# Substitutions in a nanobody against a bacterial response regulator

The target was a response regulator from a Gammaproteobacteria bacterium, possibly a single domain of the protein. The binder was a nanobody (VHH).

Target sequence: MTVAAGDTKSVLIVDDDASLRQMLCWAFEDKGYYTWGAGDSASAIDAVRGLSFSFALIDYHLPDGDGLTLMQLLKSHAPRLRLVLMSGDPSTVAAALGGRNAAVTFFEKPVPVLKIDRLFLGKTQA

Starting nanobody: QVQLVESGGGLVQAGGSLRLSCAASGFTSSRREDHWYRQAPGKEREWVAAITGAGNSTHYADSVKGRFTISRDNAKNTVYLQMNSLKPEDTAVYYCNVRAWLSRRRPGNYWGQGTQVTVSS

Here is the predicted structure of the unmutated complex.
Amino acid sequence: MTVAAGDTKSVLIVDDDASLRQMLCWAFEDKGYYTWGAGDSASAIDAVRGLSFSFALIDYHLPDGDGLTLMQLLKSHAPRLRLVLMSGDPSTVAAALGGRNAAVTFFEKPVPVLKIDRLFLGKTQA
Amino acid sequence: QVQLVESGGGLVQAGGSLRLSCAASGFTSSRREDHWYRQAPGKEREWVAAITGAGNSTHYADSVKGRFTISRDNAKNTVYLQMNSLKPEDTAVYYCNVRAWLSRRRPGNYWGQGTQVTVSS
Repeated sequence: MTVAAGDTKSVLIVDDDASLRQMLCWAFEDKGYYTWGAGDSASAIDAVRGLSFSFALIDYHLPDGDGLTLMQLLKSHAPRLRLVLMSGDPSTVAAALGGRNAAVTFFEKPVPVLKIDRLFLGKTQA
Repeated sequence: QVQLVESGGGLVQAGGSLRLSCAASGFTSSRREDHWYRQAPGKEREWVAAITGAGNSTHYADSVKGRFTISRDNAKNTVYLQMNSLKPEDTAVYYCNVRAWLSRRRPGNYWGQGTQVTVSS
């Protein structure tokens, strides 16, 4: 088992629900991550421009756009950023993907922090 | 270098008040979030309160809402926890915690040494 090589165990958490965002930041800090929260797409983009993250966990529904669009923008700014979507409405995410983006990883809320942690740290480059 | 030093703990009767301070040195006023945690003997560490957004946004655990107030004085680089209507179950070591990015690539999670709060009945 090989741990994925990121310089810093850091995760950006993007969700417009401030209470959930704070609780997620904590849960990941319990797992040894440095965390940063953003409440919308604009704030997430600003964070990635100013700070260097290894991982991101992004809500699909954001007040200023959808999380899939945000994911694409963040990948262009930080190509090594490893991203996961989260959603309270997995049917809507599945429809938006239309089978064309099978490589997109997402989890239904409430998200399984342990599974996401294992995904972030246990995954090695194929 | 960065440093966090808590003070203001002590012994107080139930119903009383205490104000904890956390002097933070080496941190800027931005790109940081300040928290208080507490840990009672034999229990897991418990989150108490947070102040974020350059001091504009505050959050509290349900067990302390309405009794505790977190604040930050940016000029003194000091975070406070005002604790009112104290109960014996508030007895714990209280820790100051700062999550901050000292530069674009230097995130950190910093802890103070803790200050004991004891609430007698």

The site on the target included two helical stretches (around W26 and E29, and from D46 to G50), a strand carrying Y34, T35 and W36, and a loop from L51 to F53. Numbering is sequential along each chain and follows no antibody scheme.

All structures and binding changes described here were predicted by computer, and none was measured at the bench. Each step was compared with the baseline, the best design up to that point. The first baseline was the starting nanobody, which could not be placed reliably on the target.

## 1. W101F

Binder W101, in CDR3, had no assignable contacts when it was replaced by the smaller aromatic phenylalanine. Predicted affinity decreased. The variant also lacked a reliable pose, so no contact explained the loss.

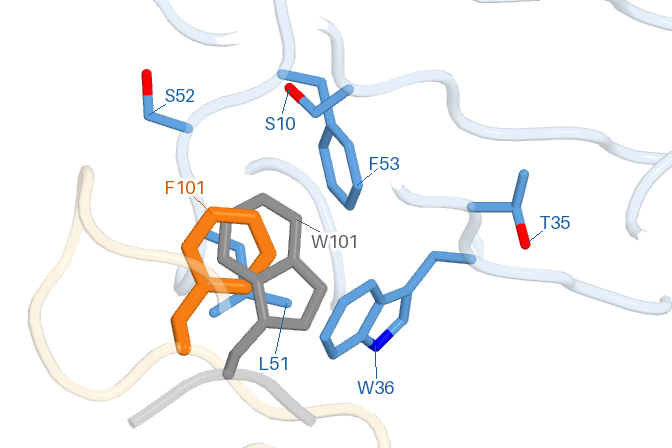
W101F, with the old side chain in gray, the new one in orange, and target residues including W36, L51 and F53 in blue. In every panel, a dashed line is a polar contact in that particular model; the text counts only contacts that most of the models share.

## 2. P107V

Valine replaced CDR3 residue P107, whose partners were likewise unknown. This was computed to be unfavorable. Removing a proline frees the backbone, but with neither design placed reliably, the cause remained open.

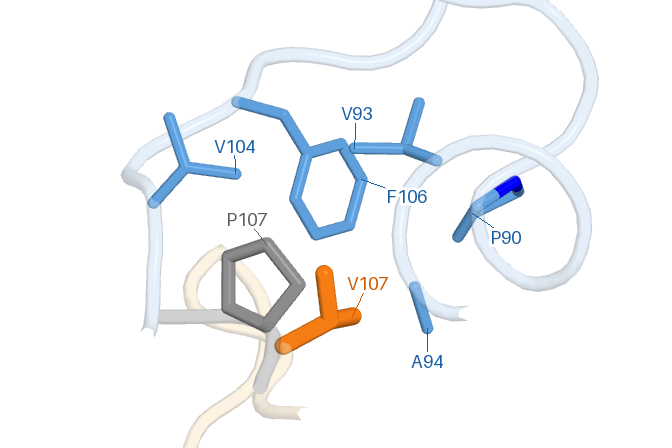
P107V near target P90, V93 and F106, with the old binder laid onto the new pose.

## 3. R99K/N109D

Two CDR3 residues without defined contacts changed together, R99 to lysine and N109 to aspartate. The result was a predicted loss, and the starting design remained the baseline. The pose was still uncertain, and neither substitution could be singled out.

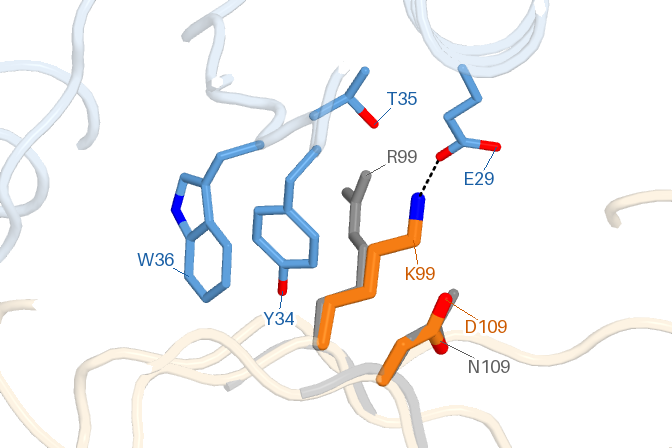
R99K/N109D near target E29, Y34, T35 and W36, with the old binder laid onto the new pose.

## 4. R31Y

In CDR1, R31, also without known partners, became tyrosine. Predicted affinity increased greatly, and this design became the baseline. A credible pose emerged, with binder Y31 resting against target W36, G50 and L51. An aromatic ring probably suited this nonpolar patch better than a flexible, charged arginine.

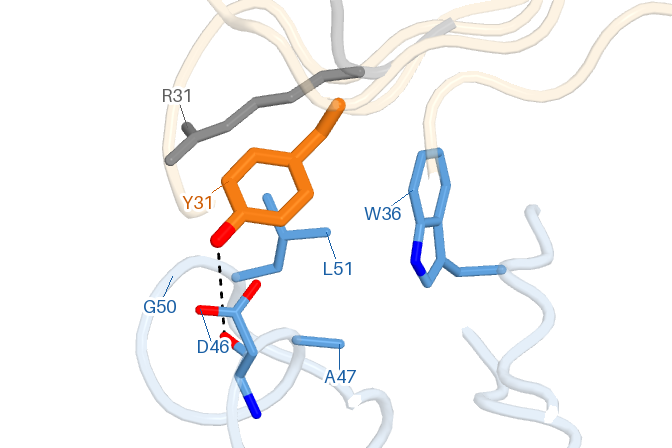
R31Y beside target W36, G50 and L51.

## 5. E33R

Binder E33, in CDR1, only grazed target W36. Reversing its charge with arginine was predicted to be highly damaging. The variant had no dependable pose, an effect that so faint a contact did not explain.

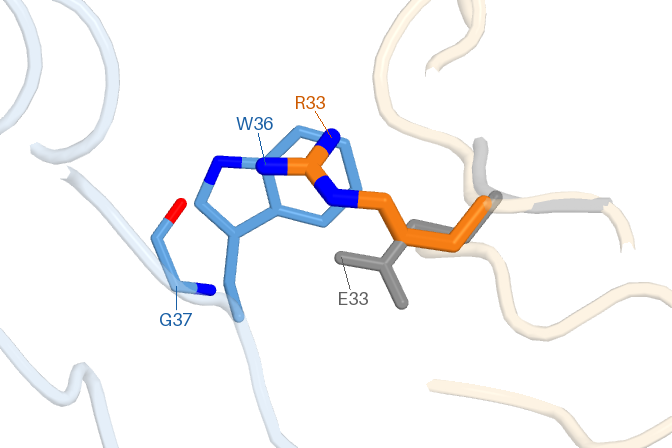
E33R near target W36 and G37, with the variant laid onto the earlier pose.

## 6. P107V

Valine was tried again at binder P107, which now lay against target Y34. Predicted affinity was much lower, and the pose became uncertain. Proline may have both stiffened CDR3 and offered its ring to the tyrosine, a common pairing in proteins.

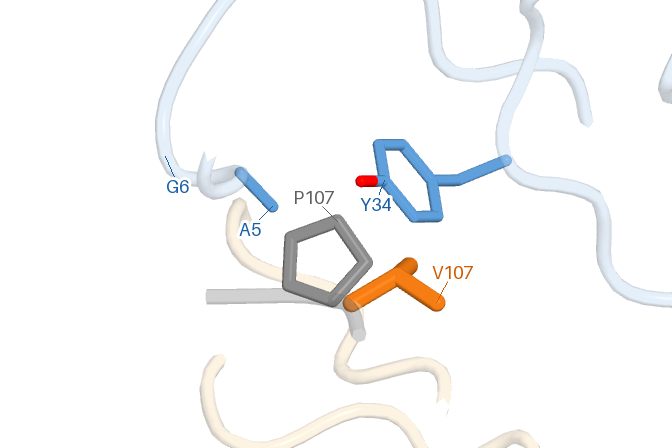
P107V near target A5, G6 and Y34, with the variant laid onto the earlier pose.

## 7. S30R/T52N

Arginine replaced S30 in CDR1, which brushed target W36, and asparagine replaced T52 in CDR2, which had no consistent target contact. The pair was predicted to be advantageous, and both substitutions joined the baseline.

Binder R30 formed a salt bridge with target D46, while binder N52 still found no regular partner. The new charge pair was a plausible explanation, although neither substitution was tested alone.

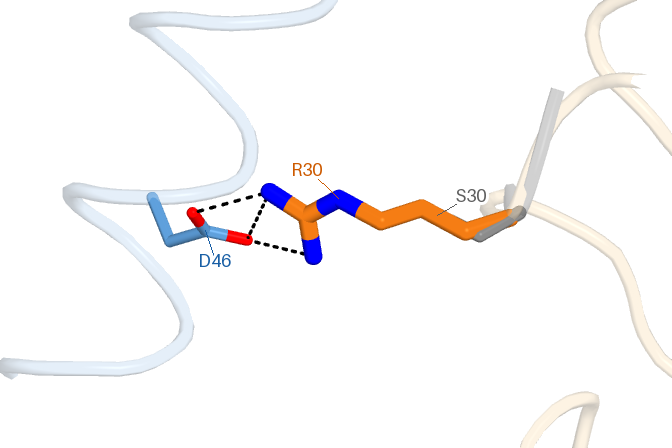
S30R beside target D46.

## 8. E33R

In the new baseline, binder E33 lightly touched target Q22 and W36, and it was again changed to arginine. A large predicted loss followed, with no reliable pose. The contacts again offered little explanation. One possibility was that another arginine disturbed a CDR1 already carrying positive charge.

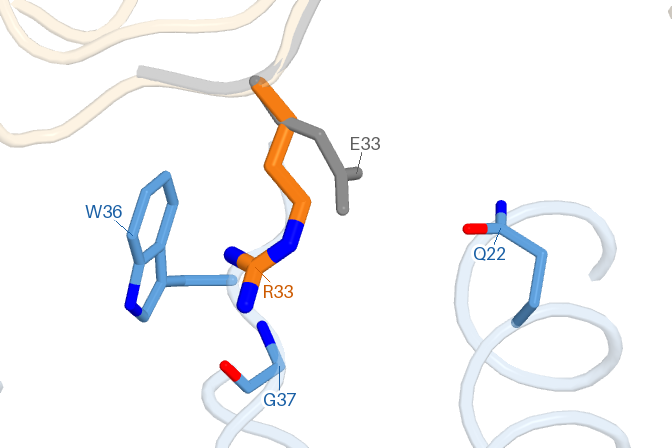
E33R near target Q22, W36 and G37, with the variant laid onto the earlier pose.

## 9. Y31V/R104N

Binder Y31 became valine, and R104 in CDR3 became asparagine. The tyrosine had covered target W36, G50 and L51 and hydrogen-bonded to the backbone of target D46. The arginine had lain along target G50 and L51, hydrogen-bonded to the backbone of target R49, and paired backbone to backbone with target S52. The combination was computed to be strongly unfavorable.

Valine still met the same nonpolar patch, but asparagine made no lasting contact, and the pose shifted. Binder R30 lost its salt bridge, and framework residues Y37 and W47 lost their contacts with target W26. New hydrogen bonds linked binder N52, S57 and the A54 backbone to target S43, D40 and D46, respectively, but apparently did not compensate. Either substitution, or both, could have been responsible.

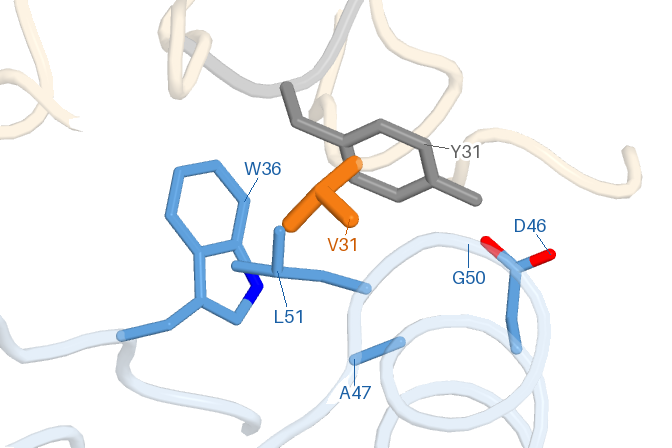
Y31V beside target W36, D46, G50 and L51.

## 10. R99L

Leucine replaced binder R99, which made a salt bridge with target E29 and a hydrogen bond with target T35. Predicted affinity decreased sharply.

Leucine could make neither interaction and scarcely reached target E29. The hydrogen bonds from binder Y31 to the target D46 backbone and from binder Y37 to target W26 also disappeared. This suggested that the arginine helped to seat the wider interface.

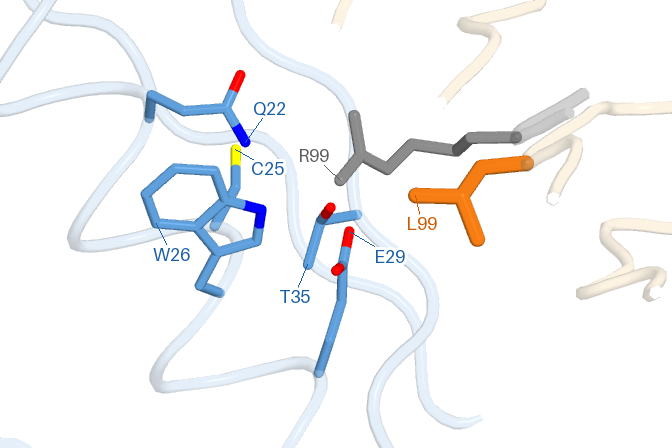
R99L beside target W26, E29 and T35.

## 11. P107R

Binder P107, now nestled against target T8 and Y34, became arginine. This was predicted to be severely damaging, and the variant could not be placed with confidence. Both nonpolar valine and charged arginine had fared poorly here, pointing to a role for proline's particular shape or rigidity.

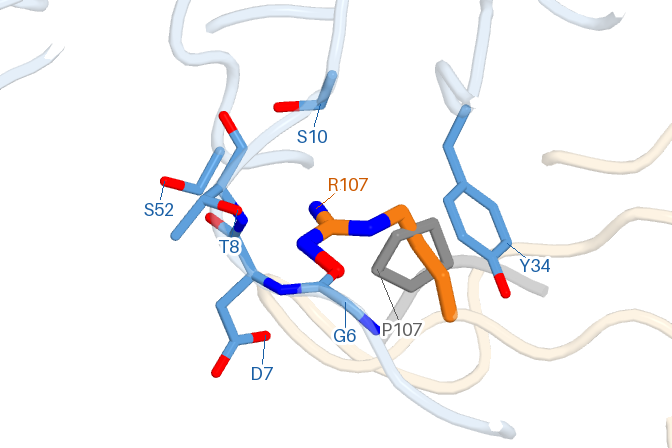
P107R near target T8, S10 and Y34.

## 12. Y31D/G108N

Aspartate replaced binder Y31, which contacted target W36, G50, L51 and the D46 backbone. Asparagine replaced CDR3 residue G108, which skimmed target Y34. Predicted affinity was far lower, and no clear pose remained.

A carboxylate would be poorly suited to a nonpolar patch beside an acidic residue, and losing glycine could have strained CDR3. The two effects could not be separated.

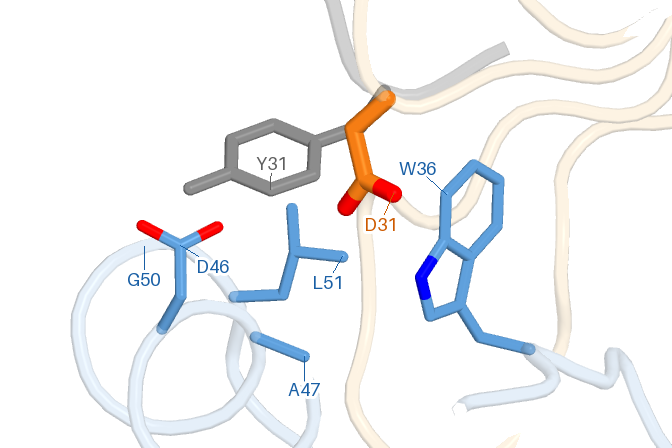
Y31D near target W36, D46 and L51, with the variant laid onto the earlier pose.

## 13. R104K

Lysine replaced binder R104, which ran along target residues R49 to S52. The substitution brought a predicted loss.

Lysine kept the backbone pairing with target S52 and leaned on target L51 and S52, but lost the contact with target G50 and the hydrogen bond to the target R49 backbone. Positive charge alone therefore seemed insufficient. Arginine's flat guanidinium group, with its several hydrogen-bond donors, probably fitted the end of this helix better.

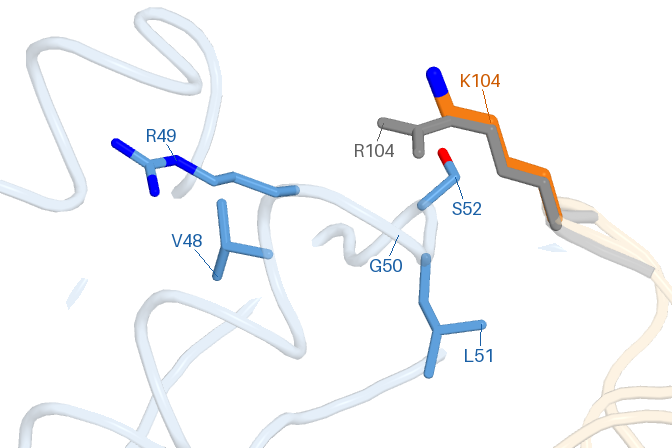
R104K beside target residues V48 to S52.

## 14. Y31W

Binder Y31, lying on target W36, G50 and L51 and hydrogen-bonded to the target D46 backbone, was enlarged to tryptophan. This was computed to be favorable and was carried into the baseline.

Tryptophan gave up the hydrogen bond but kept the nonpolar contacts and spread onto target D46 and A47. The broader packing of its double ring apparently outweighed the lost bond.

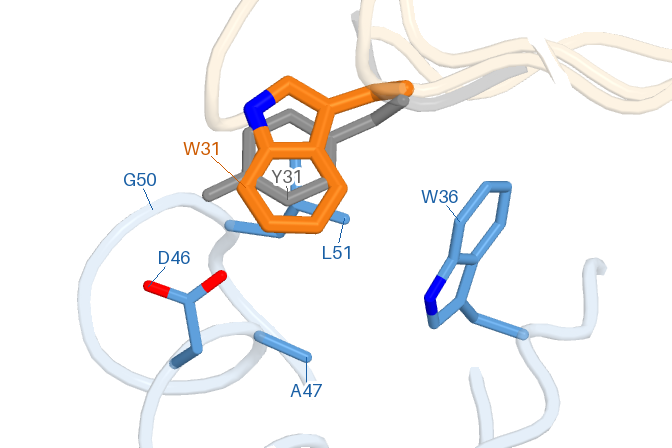
Y31W beside target W36, D46, A47, G50 and L51.

## 15. W101S

Binder W101 sat against target W36, L51 and F53. Replacing it with serine produced a large predicted loss, and the pose was no longer well defined. A small polar side chain probably left this hydrophobic cluster uncovered.

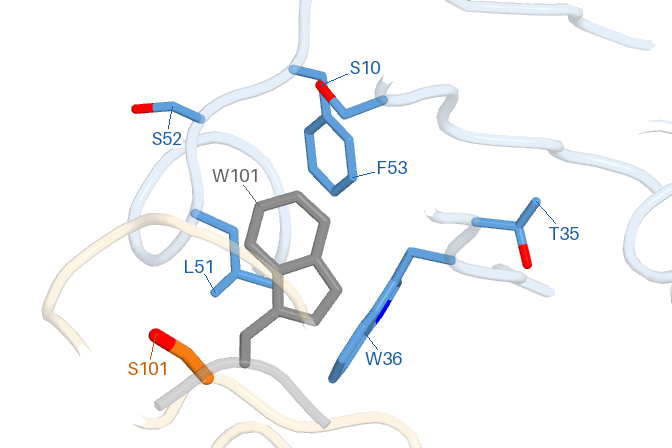
W101S near target W36, L51 and F53.

## 16. W101P

The same binder tryptophan, in contact with target W36, L51 and F53, was changed to proline. Predicted affinity decreased steeply, again without a trustworthy pose. Proline offers much less surface and restricts the backbone. Together with the serine result and the earlier phenylalanine result, which came from a design with an uncertain pose, this suggested a preference for the full indole ring.

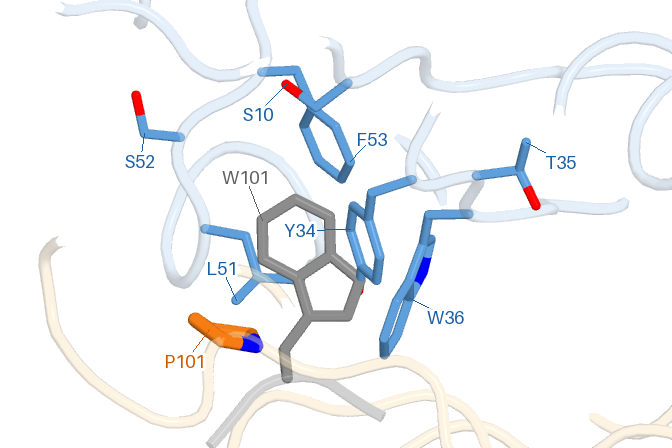
W101P near target Y34, W36, L51 and F53.

## The resulting design and what the predictions favor

The best design came from step 14 and differed from the start by S30R/R31W/T52N. Its predicted affinity was far higher than that of the starting nanobody, although confidence in the modelled interface was only moderate.

Final nanobody: QVQLVESGGGLVQAGGSLRLSCAASGFTSRWREDHWYRQAPGKEREWVAAINGAGNSTHYADSVKGRFTISRDNAKNTVYLQMNSLKPEDTAVYYCNVRAWLSRRRPGNYWGQGTQVTVSS

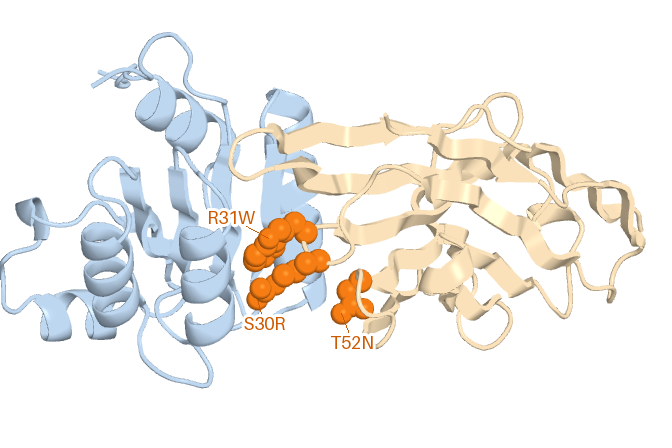
The whole final complex, with the target in pale blue, the binder in pale orange, and the S30R/R31W/T52N side chains as orange spheres.

The predictions favor a core of large aromatic side chains at binder positions 31 and 101, both meeting target W36 and L51. Tryptophan did best at each, and tyrosine also served at 31.

Around this core they favor binder arginines: R99 for target E29 and T35, and R104 for the backbone of target V48 and R49 and the adjoining loop. Binder R30 paired with target D46, though its predicted benefit was seen only alongside T52N. Binder P107 against target T8 and Y34, and the untested framework residues Y37 and W47 against target W26, completed the interface.

The predictions argue against shrinking binder W101, replacing P107, putting arginine at 33, or exchanging R99 for leucine or R104 for lysine. Small or charged residues at binder position 31 also look unpromising, although valine and aspartate were each tried only with a second substitution.